# Edits to a minibinder against a Nonomuraea anti-sigma factor antagonist

The target was an anti-sigma factor antagonist from Nonomuraea.

Target sequence: MVIIVAGELDATNSDDLETYIGRIRQPGRPVVLDLGELTFMDSTGLHVLLRVHGDVRRQGGTLHLAAVQDLPARLLQITEVWDALDIHPSAQAAITALLRPPAPSPHLRRLP

Starting binder sequence: QYSKAEIEYYEFQYKDIKEALGVKSEKKLEELVEELFLKYRERQKKGRYLIVTDPEGNKKTFEN

All structures and binding outcomes described here were computed predictions, not experimental measurements.

## Y9K and I51V

The starting design served as the first reference. Its Tyr9, in helix 1, lay against target Asp42 and hydrogen-bonded to it, while Ile51, in strand 1, paired backbones with target Ala6. The mutant carrying Y9K and I51V was predicted to bind far more weakly. No reliable pose emerged. Since valine can make the same backbone bond, losing the tyrosine seemed the likelier cause.

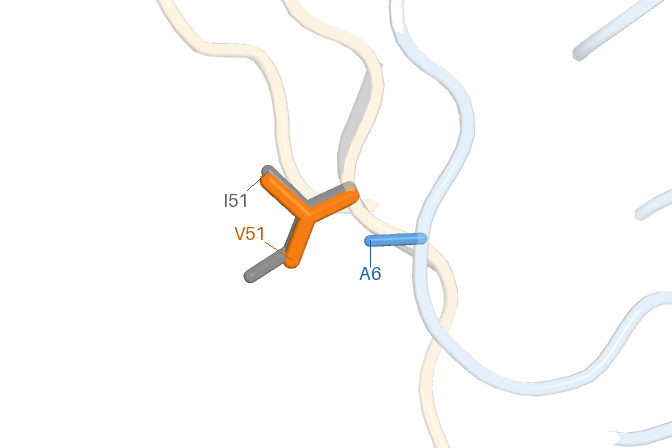
The I51V edit beside target Ala6, with the old side chain in gray, the new one in orange and the target in blue. Dashes in these pictures mark polar contacts in a single prediction; a bond that most other predictions lack is treated as absent in the text.

## L50E and D54L

Both edits fell in strand 1, where Leu50 nestled among target Val5, Leu9, Asn13 and Leu17, and Asp54 grazed target Val2, Tyr20 and Ile24. The pair was computed to be strongly unfavorable, and the binder could not be placed with confidence. Burying a charge in a largely nonpolar patch was a plausible cause, although D54L may have contributed.

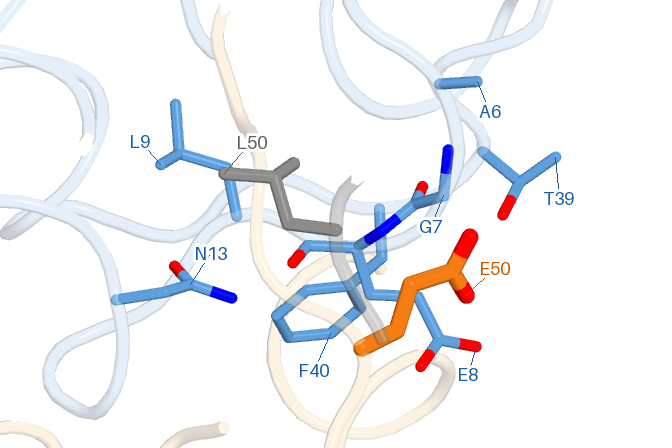
L50E, overlaid on the reference pose, near target Ala6, Leu9, Asn13 and Phe40.

## Q13M and V23G

Gln13 in helix 1 touched target Asp42 and hydrogen-bonded to target Ser43, while Val23 in the following loop rested on target Ile78 and Thr79. With Q13M and V23G, predicted binding weakened. Met13 still reached Asp42 and Ser43 but made no hydrogen bonds, Gly23 had no stable contact, and binder Leu21 changed partners. Either edit could have been responsible.

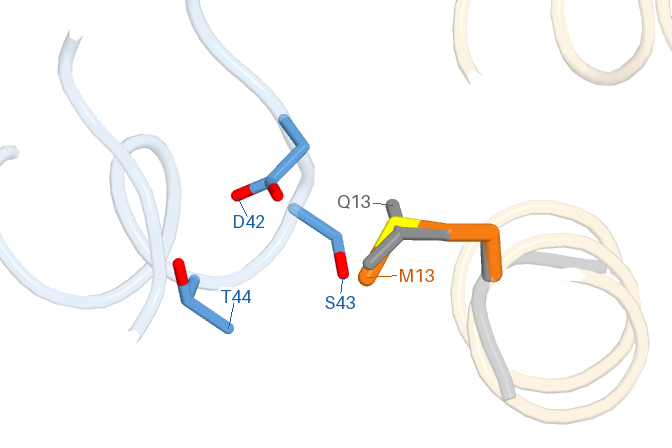
Q13M beside target Asp42, Ser43 and Thr44.

## L21N

L21N replaced a helix 1 leucine seated against target Leu46, His47 and Thr79. This mutant was predicted to bind much more weakly and had no dependable pose. A small polar amide probably could not replace the hydrophobic packing of leucine.

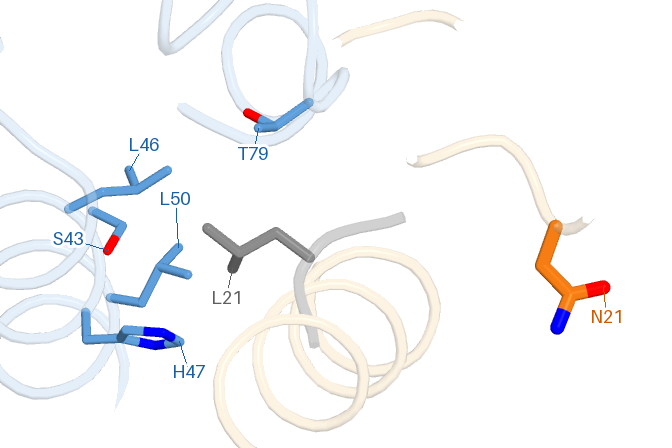
L21N, overlaid on the reference pose, among target Leu46, His47 and Thr79.

## Y9R and K60I

Y9R removed the tyrosine bonded to target Asp42, and K60I replaced a strand 2 lysine lying on target Tyr20. Together they were computed to be highly unfavorable, leaving the pose uncertain. As with lysine, a positive charge apparently did not substitute for Tyr9, though a second edit again clouded the comparison.

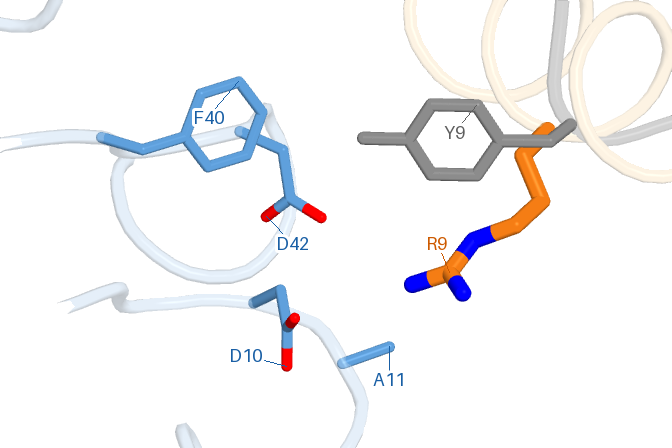
Y9R near target Asp10, Phe40 and Asp42.

## L50W

L50W enlarged the strand 1 side chain that met target Val5, Leu9, Asn13 and Leu17. Weaker binding was predicted. Trp50 touched only target Asn13 and Asp16, and binder Val52 lost target Leu17, suggesting that the indole was too bulky for the nonpolar site.

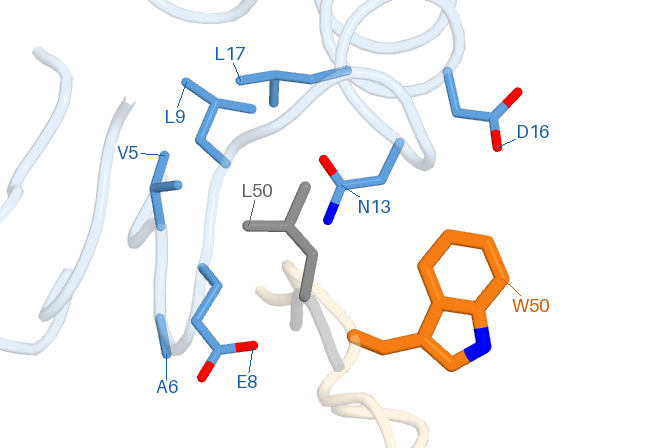
L50W among target Val5, Leu9, Asn13, Asp16 and Leu17.

## Y9H and K60Q

These edits again replaced the binder's Tyr9 and Lys60, the partners of target Asp42 and Tyr20. The mutant was predicted to bind far more weakly. Gln60 stayed on Tyr20, whereas His9 made no lasting contact and binder Leu36 also lost Asp42. This pointed to position 9 without isolating it.

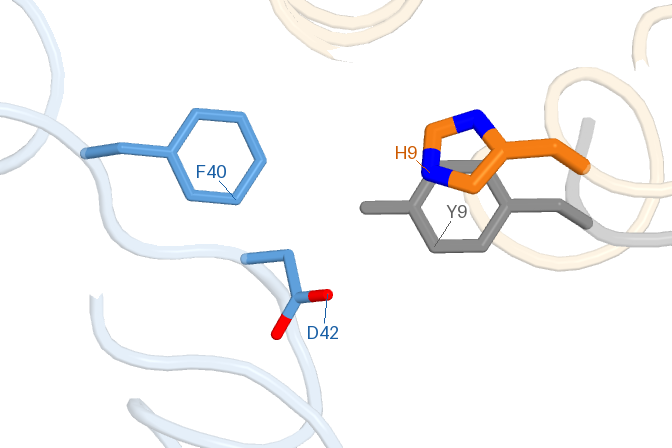
Y9H with target Phe40 and Asp42.

## L29G

Leu29, in helix 2, only brushed target Ile78. Its replacement by glycine was computed to be very unfavorable. Gly29 had no stable partner, binder Ile17 lost target Ser43, and binder Leu21 lost target Leu46 and His47. The leucine probably braced the binder's helices, a role for which flexible glycine is poorly suited.

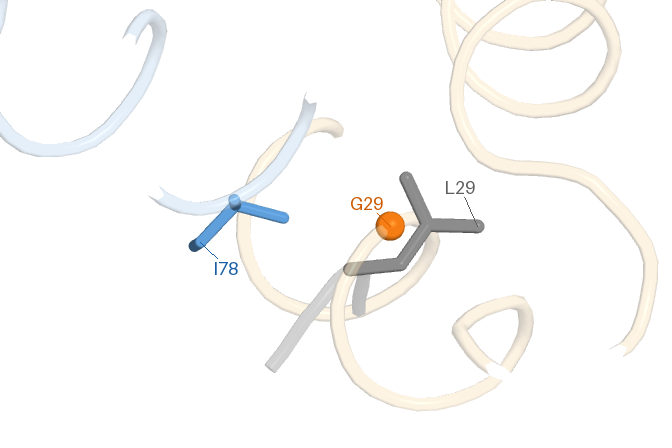
L29G beside target Ile78.

## Y49V and F62Y

Tyr49 in strand 1 paired backbones with target Glu8, and Phe62 in strand 2 lay on target Asp16 and Tyr20. With Y49V and F62Y, the binder was predicted to bind more tightly and became the reference. Val49 kept the pairing and added a backbone hydrogen bond to Glu8. Tyr62 retained only Asp16, and binder Leu50 lost target Val5 and Leu17. Valine's preference for strands may have helped, but these mixed changes did not clearly explain the gain.

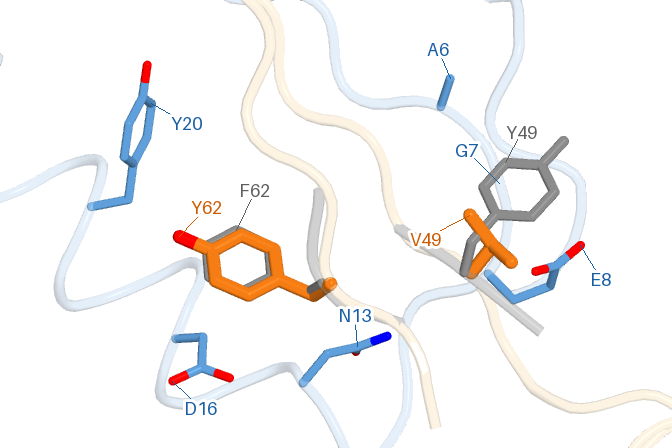
Y49V and F62Y with target Glu8, Asp16 and Tyr20.

## L36V and Y62T

L36V shortened a helix 2 residue touching target Phe40, Asp42 and Leu71, while Y62T removed the ring on target Asp16. Predicted binding fell sharply. Both new residues kept those partners, but binder Lys24 lost its salt bridge to target Glu80, and binder Asn64 its hydrogen bond to target Thr12. The smaller side chains may have filled the interface less well.

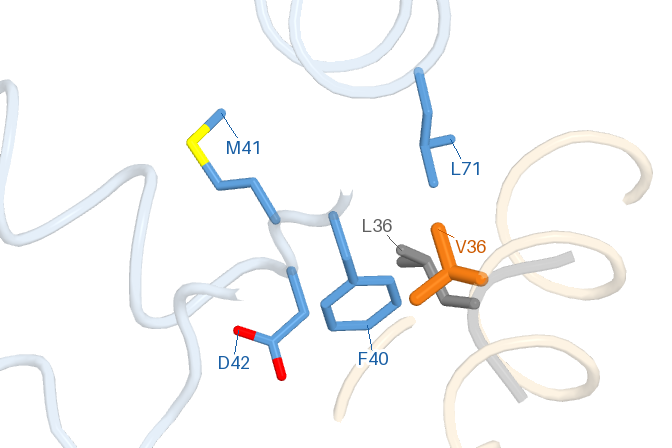
L36V among target Phe40, Asp42 and Leu71.

## D16N and I17Y

In helix 1, Asp16 hydrogen-bonded to target Ser43 and His47, and Ile17 contacted target Ser43 and Leu75. Combining D16N with I17Y was computed to be strongly unfavorable. Asn16 bonded only to Ser43, and although Tyr17 added a bond to the Ser43 backbone and reached target Thr79, the bridge to target Glu80 disappeared. Losing His47 or accommodating the ring may have outweighed the additions.

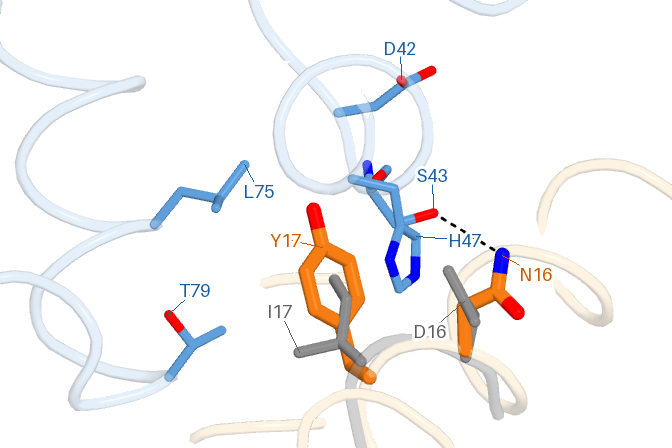
D16N and I17Y near target Ser43, His47, Leu75 and Thr79.

## I17L and R48E

I17L reshaped the side chain on target Ser43 and Leu75. R48E reversed the charge of a strand 1 arginine that formed a salt bridge with target Asp10 and touched target Thr12. Much weaker binding was predicted, with no trustworthy pose. Repulsion between Glu48 and Asp10 offered the simplest explanation.

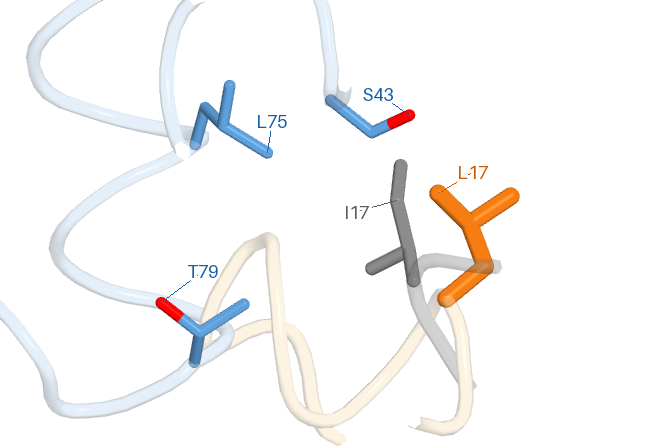
I17L, overlaid on the reference pose, near target Ser43, Leu75 and Thr79.

## R48K and Y62R

Here lysine replaced the arginine engaging target Asp10 and Thr12, and arginine replaced the tyrosine on target Asp16. The mutant was predicted to bind far more weakly. Lys48 kept the salt bridge but lost Thr12, while Arg62 gained a bridge to Asp16 and a bond to the Thr12 backbone. The contacts did not account for so large a loss.

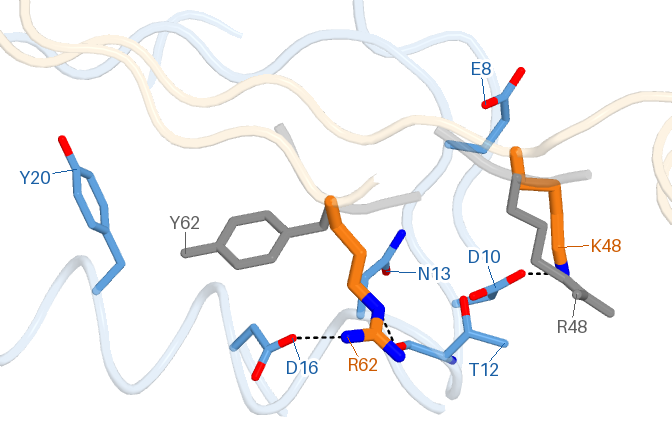
R48K and Y62R with target Asp10, Thr12, Asn13 and Asp16.

## I17L and K46R

I17L, at the contact with target Ser43 and Leu75, was next paired with K46R, at a helix 2 lysine with no stable partner. The combination was computed to be favorable and became the reference. Leu17 touched only Ser43, Arg46 formed a salt bridge with target Glu8, and binder Asp16 settled against target His47, although the bridge to target Glu80 was lost. Either edit could have supplied the gain, and R48E now looked the likelier cause of the earlier loss with I17L.

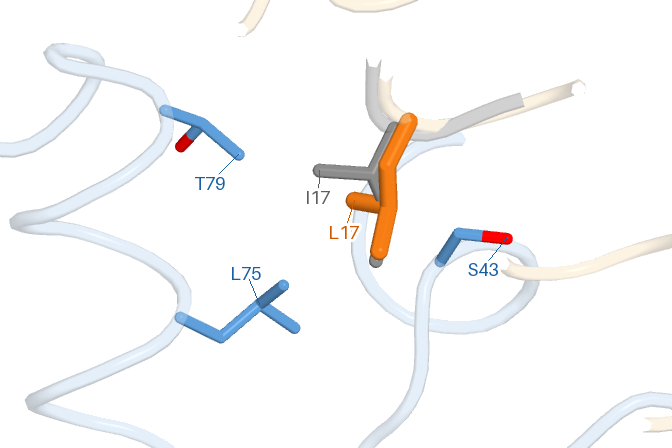
I17L beside target Ser43, Leu75 and Thr79.

## L21F and K28F

Phenylalanines replaced Leu21, then against target Ser43, Leu46 and His47, and Lys28 of helix 2, against target Ile78. The mutant was predicted to bind more weakly. Phe21 left Ser43 but added target Leu50, Thr79 and Val81, and Phe28 kept Ile78. Broader contact apparently did not mean a better fit, perhaps because the rings crowded the surface.

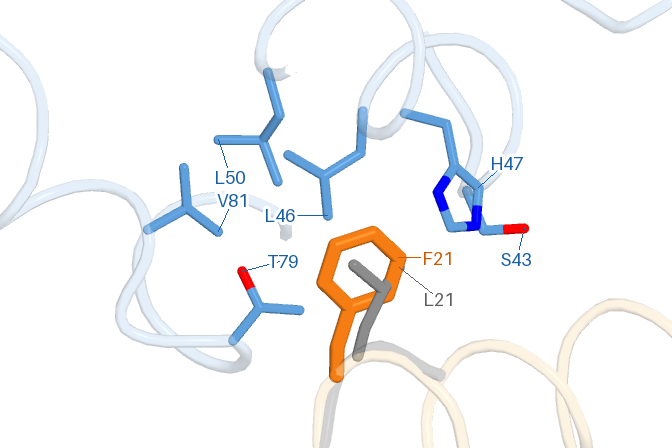
L21F among target Leu46, His47, Leu50, Thr79 and Val81.

## F12A and R46Q

F12A removed a helix 1 ring that skimmed target Ser43 and Thr44, and R46Q removed the charge paired with target Glu8. Predicted binding was essentially unchanged, and the reference stood. Neither new residue held a target contact, so both the ring and the salt bridge seemed dispensable, unless the edits offset each other.

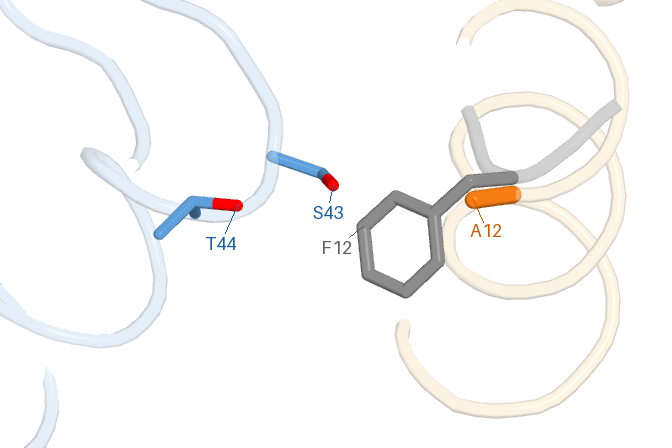
F12A beside target Ser43 and Thr44.

## R43L

Arg43, in helix 2, lay against target Glu8 and Phe40 and formed a salt bridge with target Asp10. R43L was predicted to tighten binding and was carried into the reference. Leu43 gave up the bridge but kept Glu8 and Phe40, and binder Arg48 gained contact with Glu8. Leucine probably suited the Phe40 ring better, while Arg48 still satisfied Asp10.

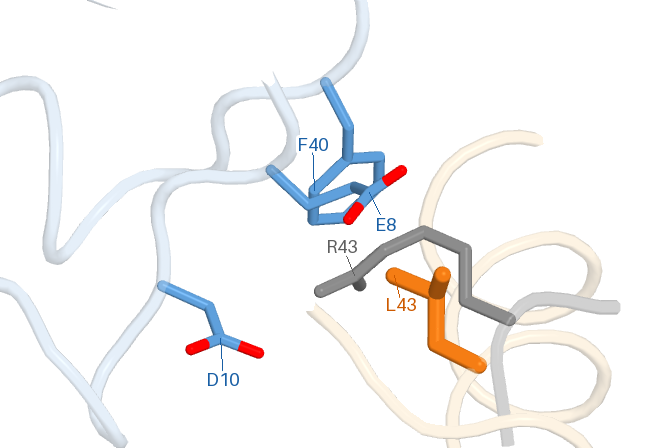
R43L with target Glu8, Asp10 and Phe40.

## Y9F and V49T

Y9F removed the hydroxyl bonded to target Asp42, and V49T altered the strand residue paired with target Glu8. The pair was computed to be about neutral and was not retained. Phe9 still lay against Asp42, and Thr49 preserved the backbone bonds. The ring at position 9 thus appeared to matter more than its hydroxyl.

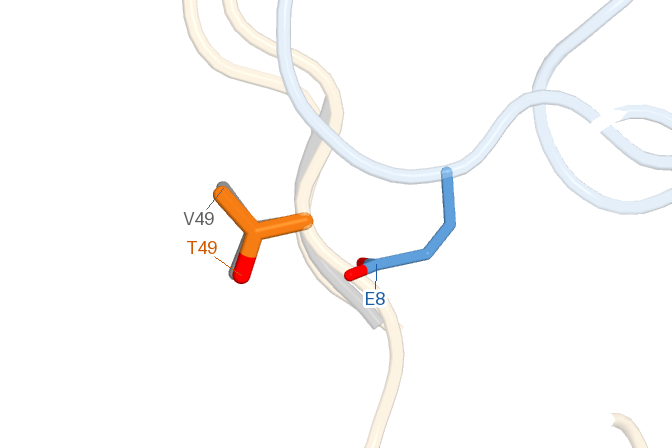
V49T beside target Glu8.

## Y9A

Y9A removed both the ring and the hydroxyl that met target Asp42. This mutant was predicted to bind far more weakly. Ala9 made no stable contact, binder Leu36 lost Asp42, and binder Leu21 lost target Ser43. The single edit supported the inference that a six-membered aromatic ring here steadied the surrounding interface.

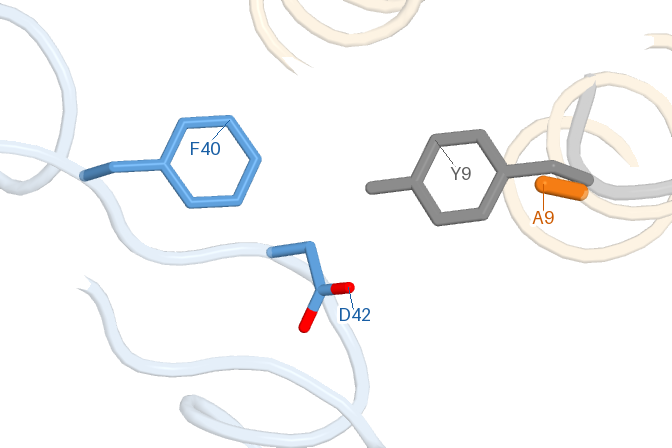
Y9A near target Phe40 and Asp42.

## The design carrying I17L, R43L, K46R, Y49V and F62Y

The best design was the reference established by R43L. It was predicted to bind far more tightly than the start, with a confidently modelled interface.

Final binder sequence: QYSKAEIEYYEFQYKDLKEALGVKSEKKLEELVEELFLKYRELQKRGRVLIVTDPEGNKKTYEN

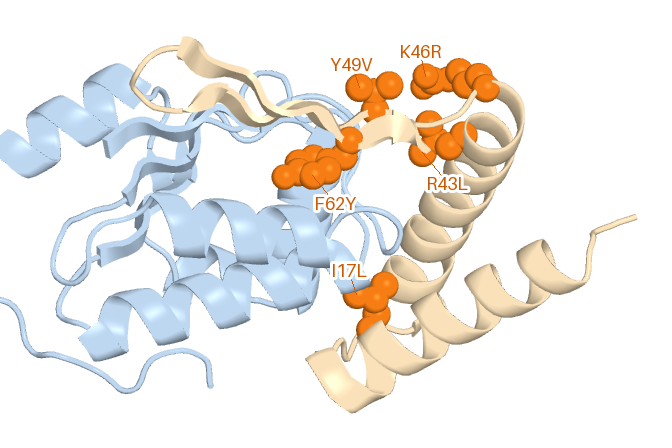
The final complex, with the target in pale blue, the binder in pale orange and the side chains that differ from the start as orange spheres.

On the binder's helices, the predictions favored tyrosine or phenylalanine at position 9 against target Asp42, with Gln13 and Asp16 hydrogen-bonding around target Ser43 and His47. They favored leucine at position 21 against target Leu46, at position 43 against target Phe40, and at position 29, probably as structural support. Leucines at positions 17 and 36 completed this face, though the evidence for them came from paired edits.

On the strands, the favored design paired the backbone of positions 49, 51 and 53 with target Glu8, Ala6 and Ile4, with valine or threonine serving at position 49. It also placed Leu50 against target Leu9, Arg48 near target Asp10 and an aromatic residue at position 62 on target Asp16.

The predictions argued against charge or bulk at position 50, a small polar residue at 21, glycine at 29 and probably an acid at 48. Extra contacts or salt bridges were not by themselves a reliable sign of tighter predicted binding.